# Side-chain substitutions in a minibinder against a Pseudomonas DUF1993 protein

Our target is a DUF1993 domain-containing protein from Pseudomonas.

Target sequence: MSVYSVTIPCFAQMLRSLSALLSKGETAALERGYDPQILLGARLAPDMHDLARQIQYACTQAQEAVQRLTLRPVSSLAPPENMAAAKELIERTLVVLESADRAQIEEGAEREIAIELPNGMAFDMTGSEYAVNWATPQFYFHLVTAYNILRNNGVPLGKADYVQHMFAYLRK

Starting minibinder sequence: GIREKYEQALAELEELRDHEKYRPIRKSLRSMARKGLDLDGARTMINIVLRQIPPEDEDTYRHLERILQILQ

Structure prediction before any mutation:
């Protein structure tokens, strides 16, 4: 398996699912009579990030995977203020993933990547280690948390909504 | 009835008027009341807000719990 194949298309398919989950959340809120923007402030606990930030951080991890594996500077994203902005952020992130050059991503696999956190901790890893041990778990953490926030607040979601792409492998 | 419960919930919520934060919640309650919706959406919305409250903000937490009691 290549670094490209386990990151870029995988993150893209999950971001498409996230956009669909948000649409279901929006529909559920409207049917119940409340402003869907209220869902963006929902969180699983008071000390956990809200849905808006879970979306922001999932998109950030996906964008940074492209940037770090192609040796470009990382850039920040802002949290979305409403559902339309959230879907637009996802769409812009999908463009980044879909425009990524496969050869440049694969060249990143053997390069050294340094990740420096605001608290002064720094991590050194190869691109392959970064893709598998850092980017992937961080991205899915935020994706799953977003799903769980929506489900926990009464949005009618099931596992099929999270992995809607699996129907492409449905035995005929 | 249902209208009276919405009016009581709004009155309780107004005491928290700190409250750009709670303005969308007040607007939603007024809209639900005007439309005569059942109380399920209001309870769902208040529970979303309640989960945002830090543990040390006991007064806000108590007000939201009272609103949930009203909306039963």
């Amino acid at each position: 398996m290549s670094v490209y194949s386990v990151t870029i298309p995988c993150f893209a398919q999950m971001l498409r699912s996230l956009s669909a989950l948000l649409s279901k959340g929006e529909t559920a809120a409207l049917e119940r009579g409340y402003d869907p923007q209220i869902l963006l402030g929902a969180r699983l606990a008071p000390d956990m990030h809200d849905l808006a930030r879970q979306i922001q951080y999932a998109c950030t991890q996906a964008q940074e995977a492209v940037q770090r594996l192609t040796l470009r500077p990382v850039s920040s994203l802002a949290p979305p203020e409403n559902m339309a902005a959230a879907k637009e952020l996802i769409e812009r992130t999908l463009v980044v993933l879909e425009s990524a050059d496969r050869a440049q991503i694969e060249e990143g696999a053997e390069r050294e990547i340094a990740i420096e956190l605001p608290n002064g901790m720094a991590f050194d890893m190869t691109g392959s280690e970064y893709a598998v041990n850092w980017a992937t778990p961080q991205f899915y953490f935020h994706l799953v948390t977003a799903y769980n926030i929506l489900r926990n607040n009464g949005v009618p979601l099931g596992k099929a909504d999270y992995v809607q792409h699996m129907f492409a492998y449905l035995r005929k | 009835g249902i209208r009276e419960k919405y009016e009581q919930a709004l009155a309780e919520l107004e005491e928290l008027r700190d409250h750009e934060k709670y303005r969308p919640i007040r607007k939603s309650l007024r809209s639900m009341a005007r439309k005569g919706l059942d109380l399920d959406g209001a309870r769902t919305m208040i529970n979303i807000v309640l989960r945002q409250i830090p543990p040390e903000d006991e007064d806000t937490y108590r007000h939201l719990e009272r609103i949930l009691q009203i909306l039963q």

Every structure and every effect on binding here comes from computational prediction, and none has been measured.

Round 1. With L37Y/R51S, the binder's predicted hold on the target is essentially unchanged. Binder L37, in a loop, only grazes target R32 and G33, and tyrosine there finds no lasting partner. On binder helix 3, serine gives up the hydrogen bond from R51 to target N153 and makes a backbone hydrogen bond to target R43. Elsewhere, binder I25 picks up target I38, and binder S31 and K35 reach target G33, while binder T44 leaves target Y34. The gains and losses may simply cancel. Our baseline, the best design so far, remains the starting sequence.

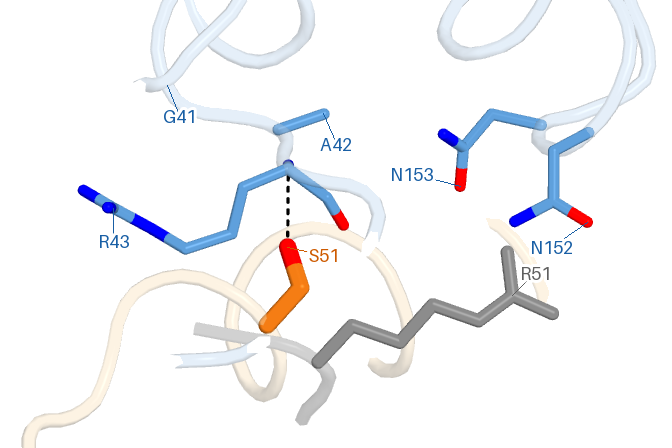
R51S near target R43, N152 and N153, with the old side chain in gray, the new one in orange and target residues in blue. Only one of the repeated predictions is pictured each time, with dashes for its possible hydrogen bonds; the text follows the consensus of the predictions, so the two can differ.

Round 2. The predicted effect of T44I/I53V on affinity is beneficial. On binder helix 3, T44 rests against target Y34 alone, whereas isoleucine also reaches target R32 and N153. Its larger, nonpolar side chain plausibly suits the tyrosine ring and the hydrocarbon stem of the arginine. At binder loop position 53, valine loses a faint contact with target P46. Binder I48 also slips off target Y34, and binder R51 loses its hydrogen bond to target N153. T44I looks the likelier contributor, but we cannot separate the two substitutions. Both enter the baseline.

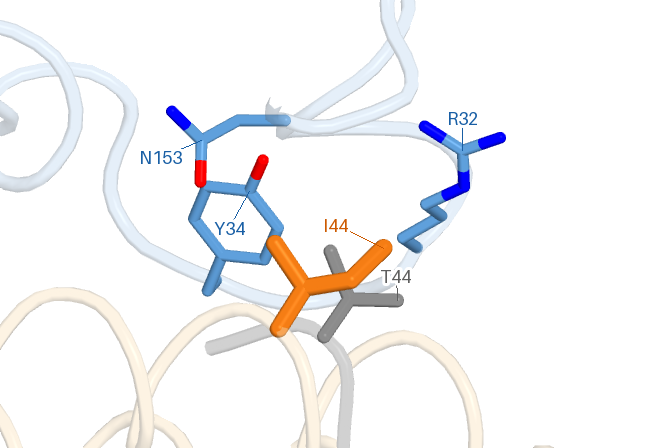
T44I beside target R32, Y34 and N153.

Round 3. Per the model, I48V probably lowers affinity for the target. I48, on binder helix 3, nestles among target I38, A42 and N153. Valine keeps the branched, nonpolar character and is just one carbon smaller, yet the binder can no longer be placed reliably, so we have no new contacts to inspect. My reading is that this spot needs the full reach of isoleucine. We keep I48.

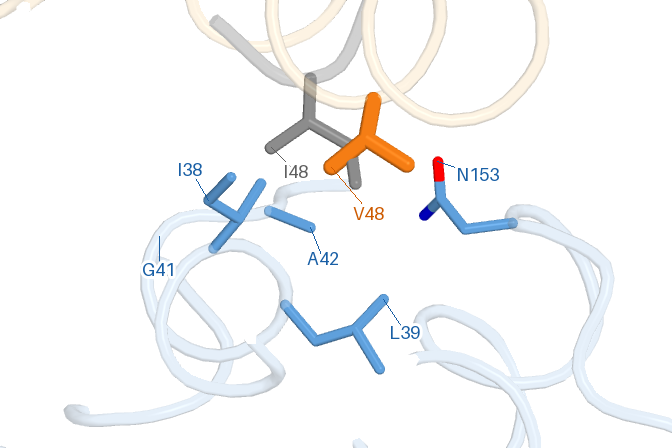
I48V among target I38, L39, A42 and N153.

Round 4. Carrying I48T, the binder is severely impaired in predicted binding relative to the baseline. Again no trustworthy arrangement of the complex emerges. Threonine has roughly the shape of valine, with a hydroxyl replacing a methyl. The larger setback therefore suggests that polarity beside target I38 and A42 adds a penalty to that of lost size. The baseline stands.

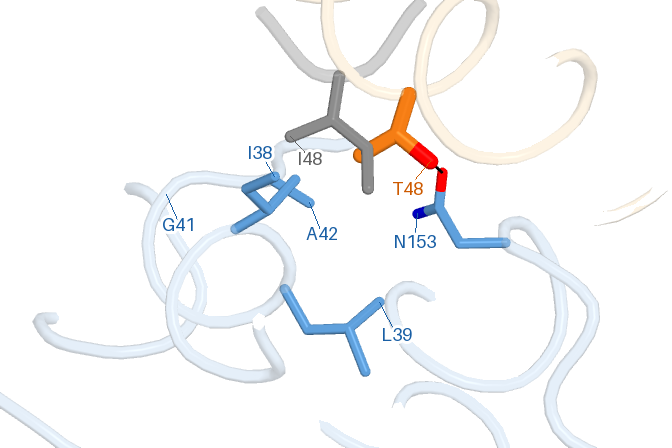
I48T with target I38, A42 and N153 around it.

Round 5. With S31H/R51E/Y61R introduced, the binder's computed affinity for the target rises. On binder helix 2, S31 has no stable contact, while the larger histidine lies against target G33, where the absence of a side chain leaves the backbone accessible to a flat ring. Binder R51, by now hydrogen-bonded to the backbone of target R43, becomes a glutamate that merely brushes that residue. Position 61, on binder helix 4, has no lasting contact before or after. The histidine offers the most visible explanation, though it is not tested alone. All three substitutions go forward.

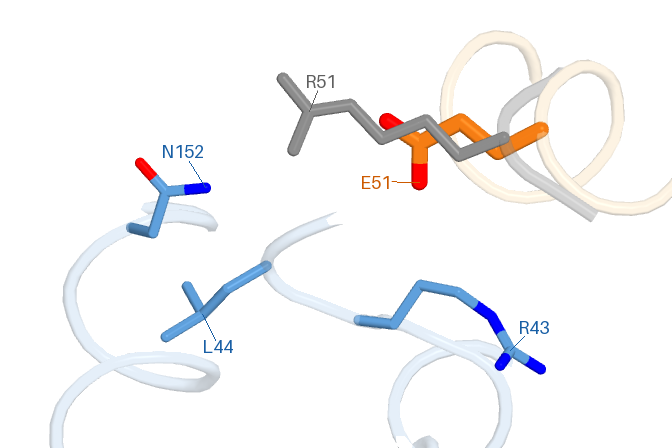
R51E near target R43, L44 and N152.

Round 6. We assess L37H/Q52L, and the binder is predicted to underperform the baseline by a wide margin. In the baseline, binder loop residue L37 leans on target R32, and Q52, on binder helix 3, hydrogen-bonds to the backbone of target G41. Leucine's side chain cannot make that bond, and histidine may be a poorer neighbor for the arginine. The variant has no dependable placement, so we cannot tell which substitution does the damage. Neither is kept.

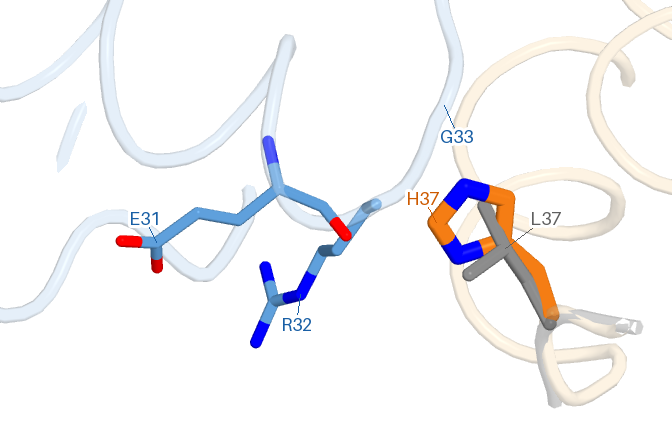
L37H next to target E31, R32 and G33.

Round 7. With T60A, the binder's modelled hold on the target stays about the same. This position is on binder helix 4, and neither threonine nor alanine makes lasting contact with the target. Trimming a side chain away from the interface should matter little as long as the fold tolerates it. The baseline retains T60.

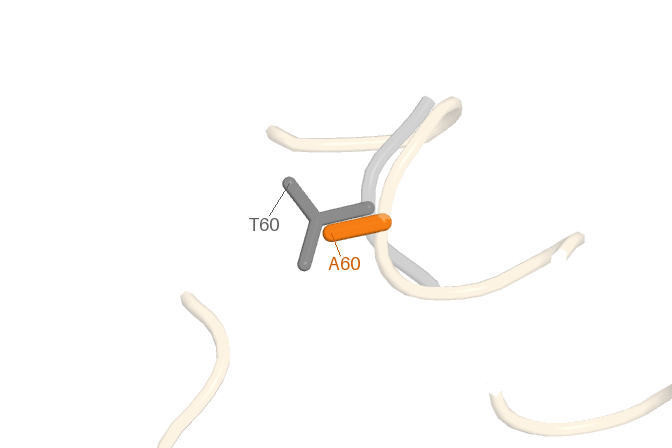
T60A, with no target residue near enough to be drawn.

Round 8. The expected effect of P24L on affinity is favorable. Proline, on binder helix 2, makes no steady contact, while leucine settles against target D35, Q37 and I38, where a target loop runs into a helix. Binder S28 also regains a hydrogen bond to the backbone of target D35, one it makes in the starting design. This single substitution earns the credit, probably by covering more surface, including the nonpolar side chain of target I38. Removing proline's backbone constraint may help too. L24 joins the baseline.

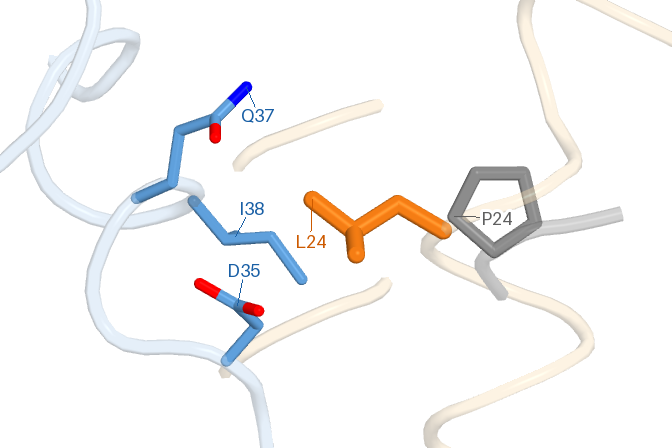
P24L facing target D35, Q37 and I38.

Round 9. According to the model, L24R/I44S probably reduces affinity for the target. Arginine at binder position 24 keeps leucine's packing partners and adds a salt bridge to target D35 and a hydrogen bond to target Q37. However, serine at binder position 44 only skims target R32, Y34 and N153, where isoleucine sits firmly against the first two. Binder I25 also loses its contact with target I38. The new polar bonds, which compete with water, may fail to repay the lost packing, although this pair does not tell us how L24R would fare alone. We keep L24 and I44.

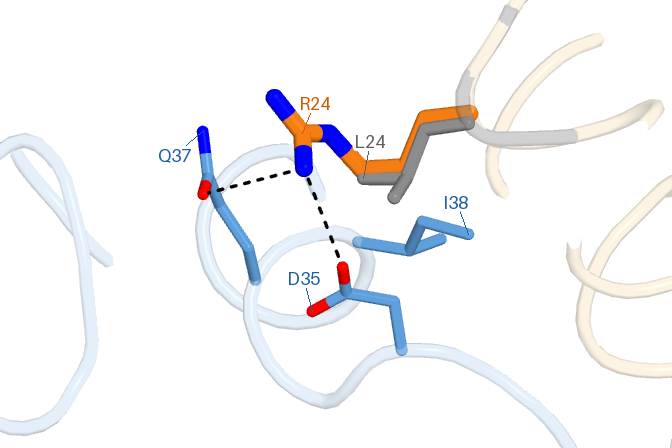
L24R alongside target D35, Q37 and I38.

Round 10. Carrying D40N/I48W, the binder is greatly impaired in computed binding compared with the baseline. On binder helix 3, D40 forms a salt bridge with target R32, and I48 now fits among target I38, L39, A42 and N153. Asparagine removes the charge, and tryptophan is probably too bulky for the space that isoleucine fills. Either could contribute, and the model offers no convincing complex to help us decide. Both are dropped.

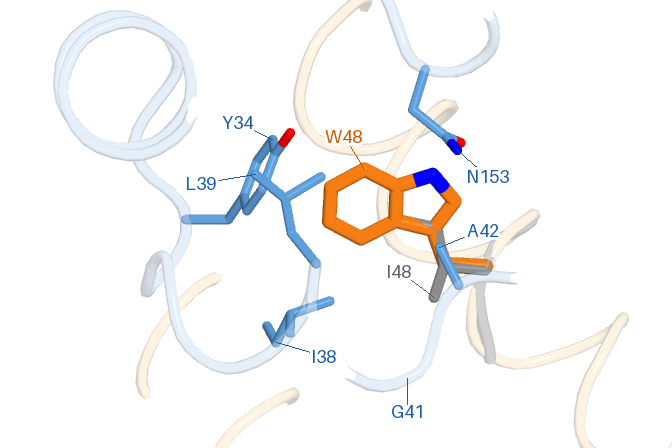
I48W, with the variant laid onto the earlier design's pose, among target Y34, I38, L39, A42 and N153.

Round 11. With M32Q/D40L/G41S introduced, the binder's predicted affinity falls steeply. M32, on binder helix 2, lies across target G33 and Y34, and glutamine puts a polar amide in its place. D40L removes the charge that pairs with target R32. G41S adds a side chain on binder helix 3 where glycine lightly touches target R32 and Y34, which might cause crowding. All three substitutions face the same short stretch of target, but with the variant's placement uncertain, we cannot divide the blame. The baseline is unchanged.

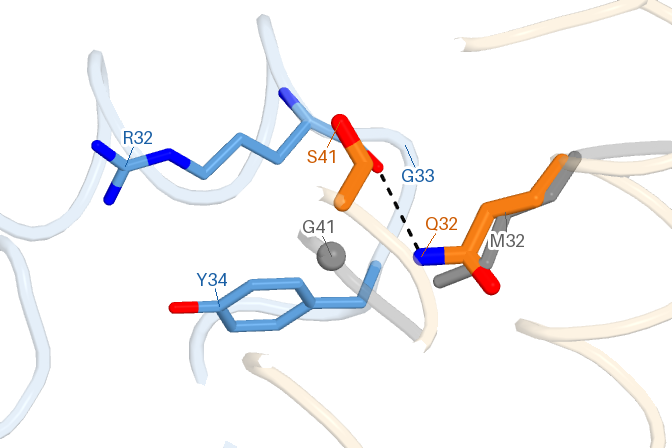
M32Q/G41S near target R32, G33 and Y34.

Round 12. We assess I44W/I48H, and in the prediction the binder falls far short of the baseline. Binder I44 covers target R32 and Y34, while binder I48 meets target I38, L39, A42 and N153. Both now become rings, one very large and the other polar, and no reliable binding arrangement remains. A poor fit for histidine would agree with the other substitutions at position 48, but the tryptophan may share responsibility. Both isoleucines stay.

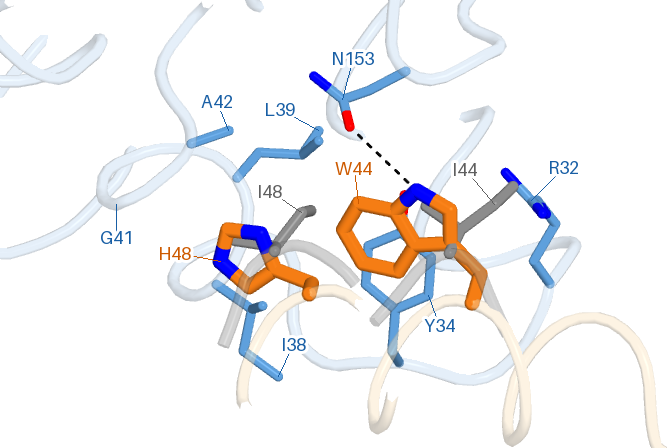
I44W/I48H opposite target R32, Y34, I38, A42 and N153.

Round 13. With Q52A, the binder's predicted hold on the target tightens. Glutamine's hydrogen bond to the backbone of target G41 disappears, and alanine makes only glancing contact with target R43, so the contacts do not explain the gain. Perhaps alanine stabilizes the end of binder helix 3, or holding a long, flexible side chain in place costs more than its bond returns. A52 enters the baseline.

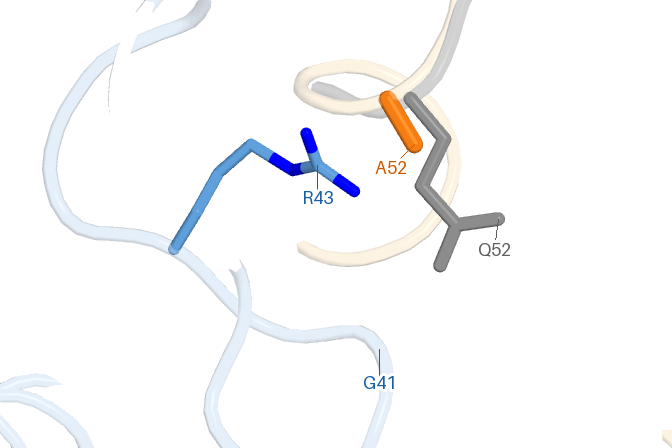
Q52A beside target G41 and R43.

Round 14. The computed effect of E51R/A52S on affinity is beneficial. Binder E51 hardly reaches target R43 and P46, whereas the restored arginine hydrogen-bonds to target N153. Serine keeps binder position 52 small but sits more fully against target R43, and binder I48 regains its contact with target Y34. Remember that R51E is part of a predicted gain in round 5. Its companions may carry it there, or arginine may work better beside a small neighbor, but neither round isolates position 51. We take both substitutions forward.

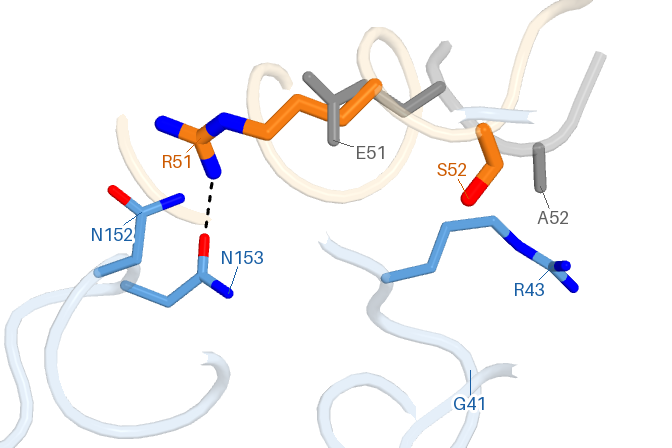
E51R/A52S near target G41, R43, N152 and N153.

Round 15. Per the model, I44D/M45I probably does not alter affinity for the target. Aspartate at binder position 44 trades packing against target R32 and Y34 for a salt bridge with that same arginine. Next door on helix 3, isoleucine preserves methionine's contacts with target Y34 and I38, while binder I48 loses target Y34. The charge pair may make up for the lost packing, though M45I could also play a part. The baseline stays as it is.

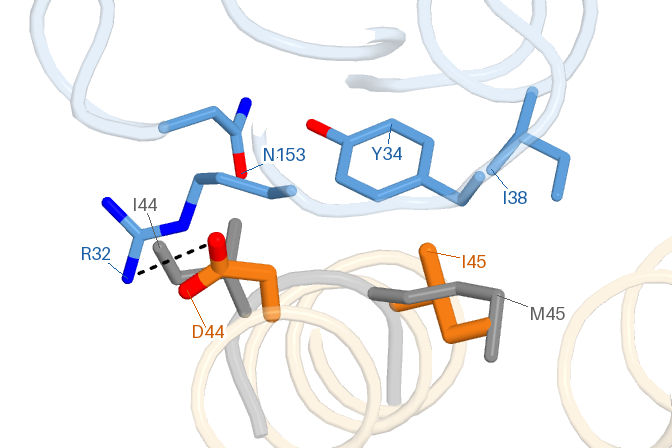
I44D/M45I facing target R32, Y34, I38 and N153.

The best design overall is the one from round 14, which differs from the start by P24L/S31H/T44I/Q52S/I53V/Y61R. It is predicted to bind far better than the starting design, and its interface is modelled with confidence.

Final sequence: GIREKYEQALAELEELRDHEKYRLIRKSLRHMARKGLDLDGARIMINIVLRSVPPEDEDTRRHLERILQILQ

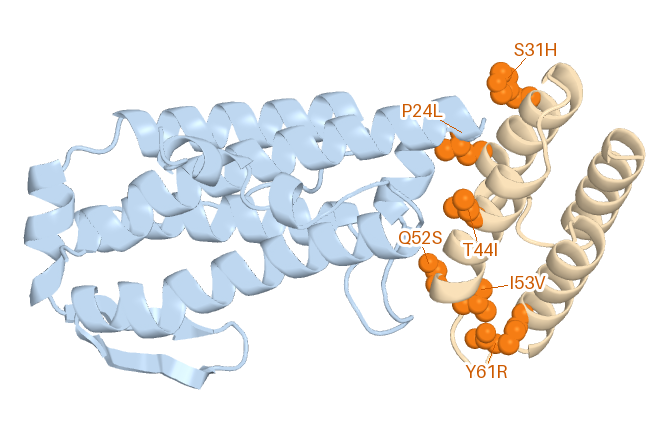
The whole final complex, with the target in pale blue, the binder in pale orange and side chains that differ from the start as orange spheres.

So what does this target want from a binder? The predictions favor mostly nonpolar packing from binder helices 2 and 3 around target Y34 and I38. Binder position 48 does best with isoleucine among the residues tried, and position 24 prefers leucine to proline. Position 44 is well served by isoleucine, although an aspartate paired with target R32 does about as well in the company of M45I. Binder I25, M32 and M45 complete this surface.

Around that core, the favored design has binder S28 hydrogen-bonding to the backbone of target D35, H31 lying against target G33, R51 reaching target N153, and a small residue at position 52 beside target R43. The predictions argue against shortening binder I48 or making it polar. Less directly, because these substitutions come in groups, they disfavor rings at binder positions 44 and 48, serine at 44, and the combinations that disturb M32, D40, or L37 and Q52 together. Overall, they favor side chains that fit closely, and an extra hydrogen bond is no guarantee of a gain.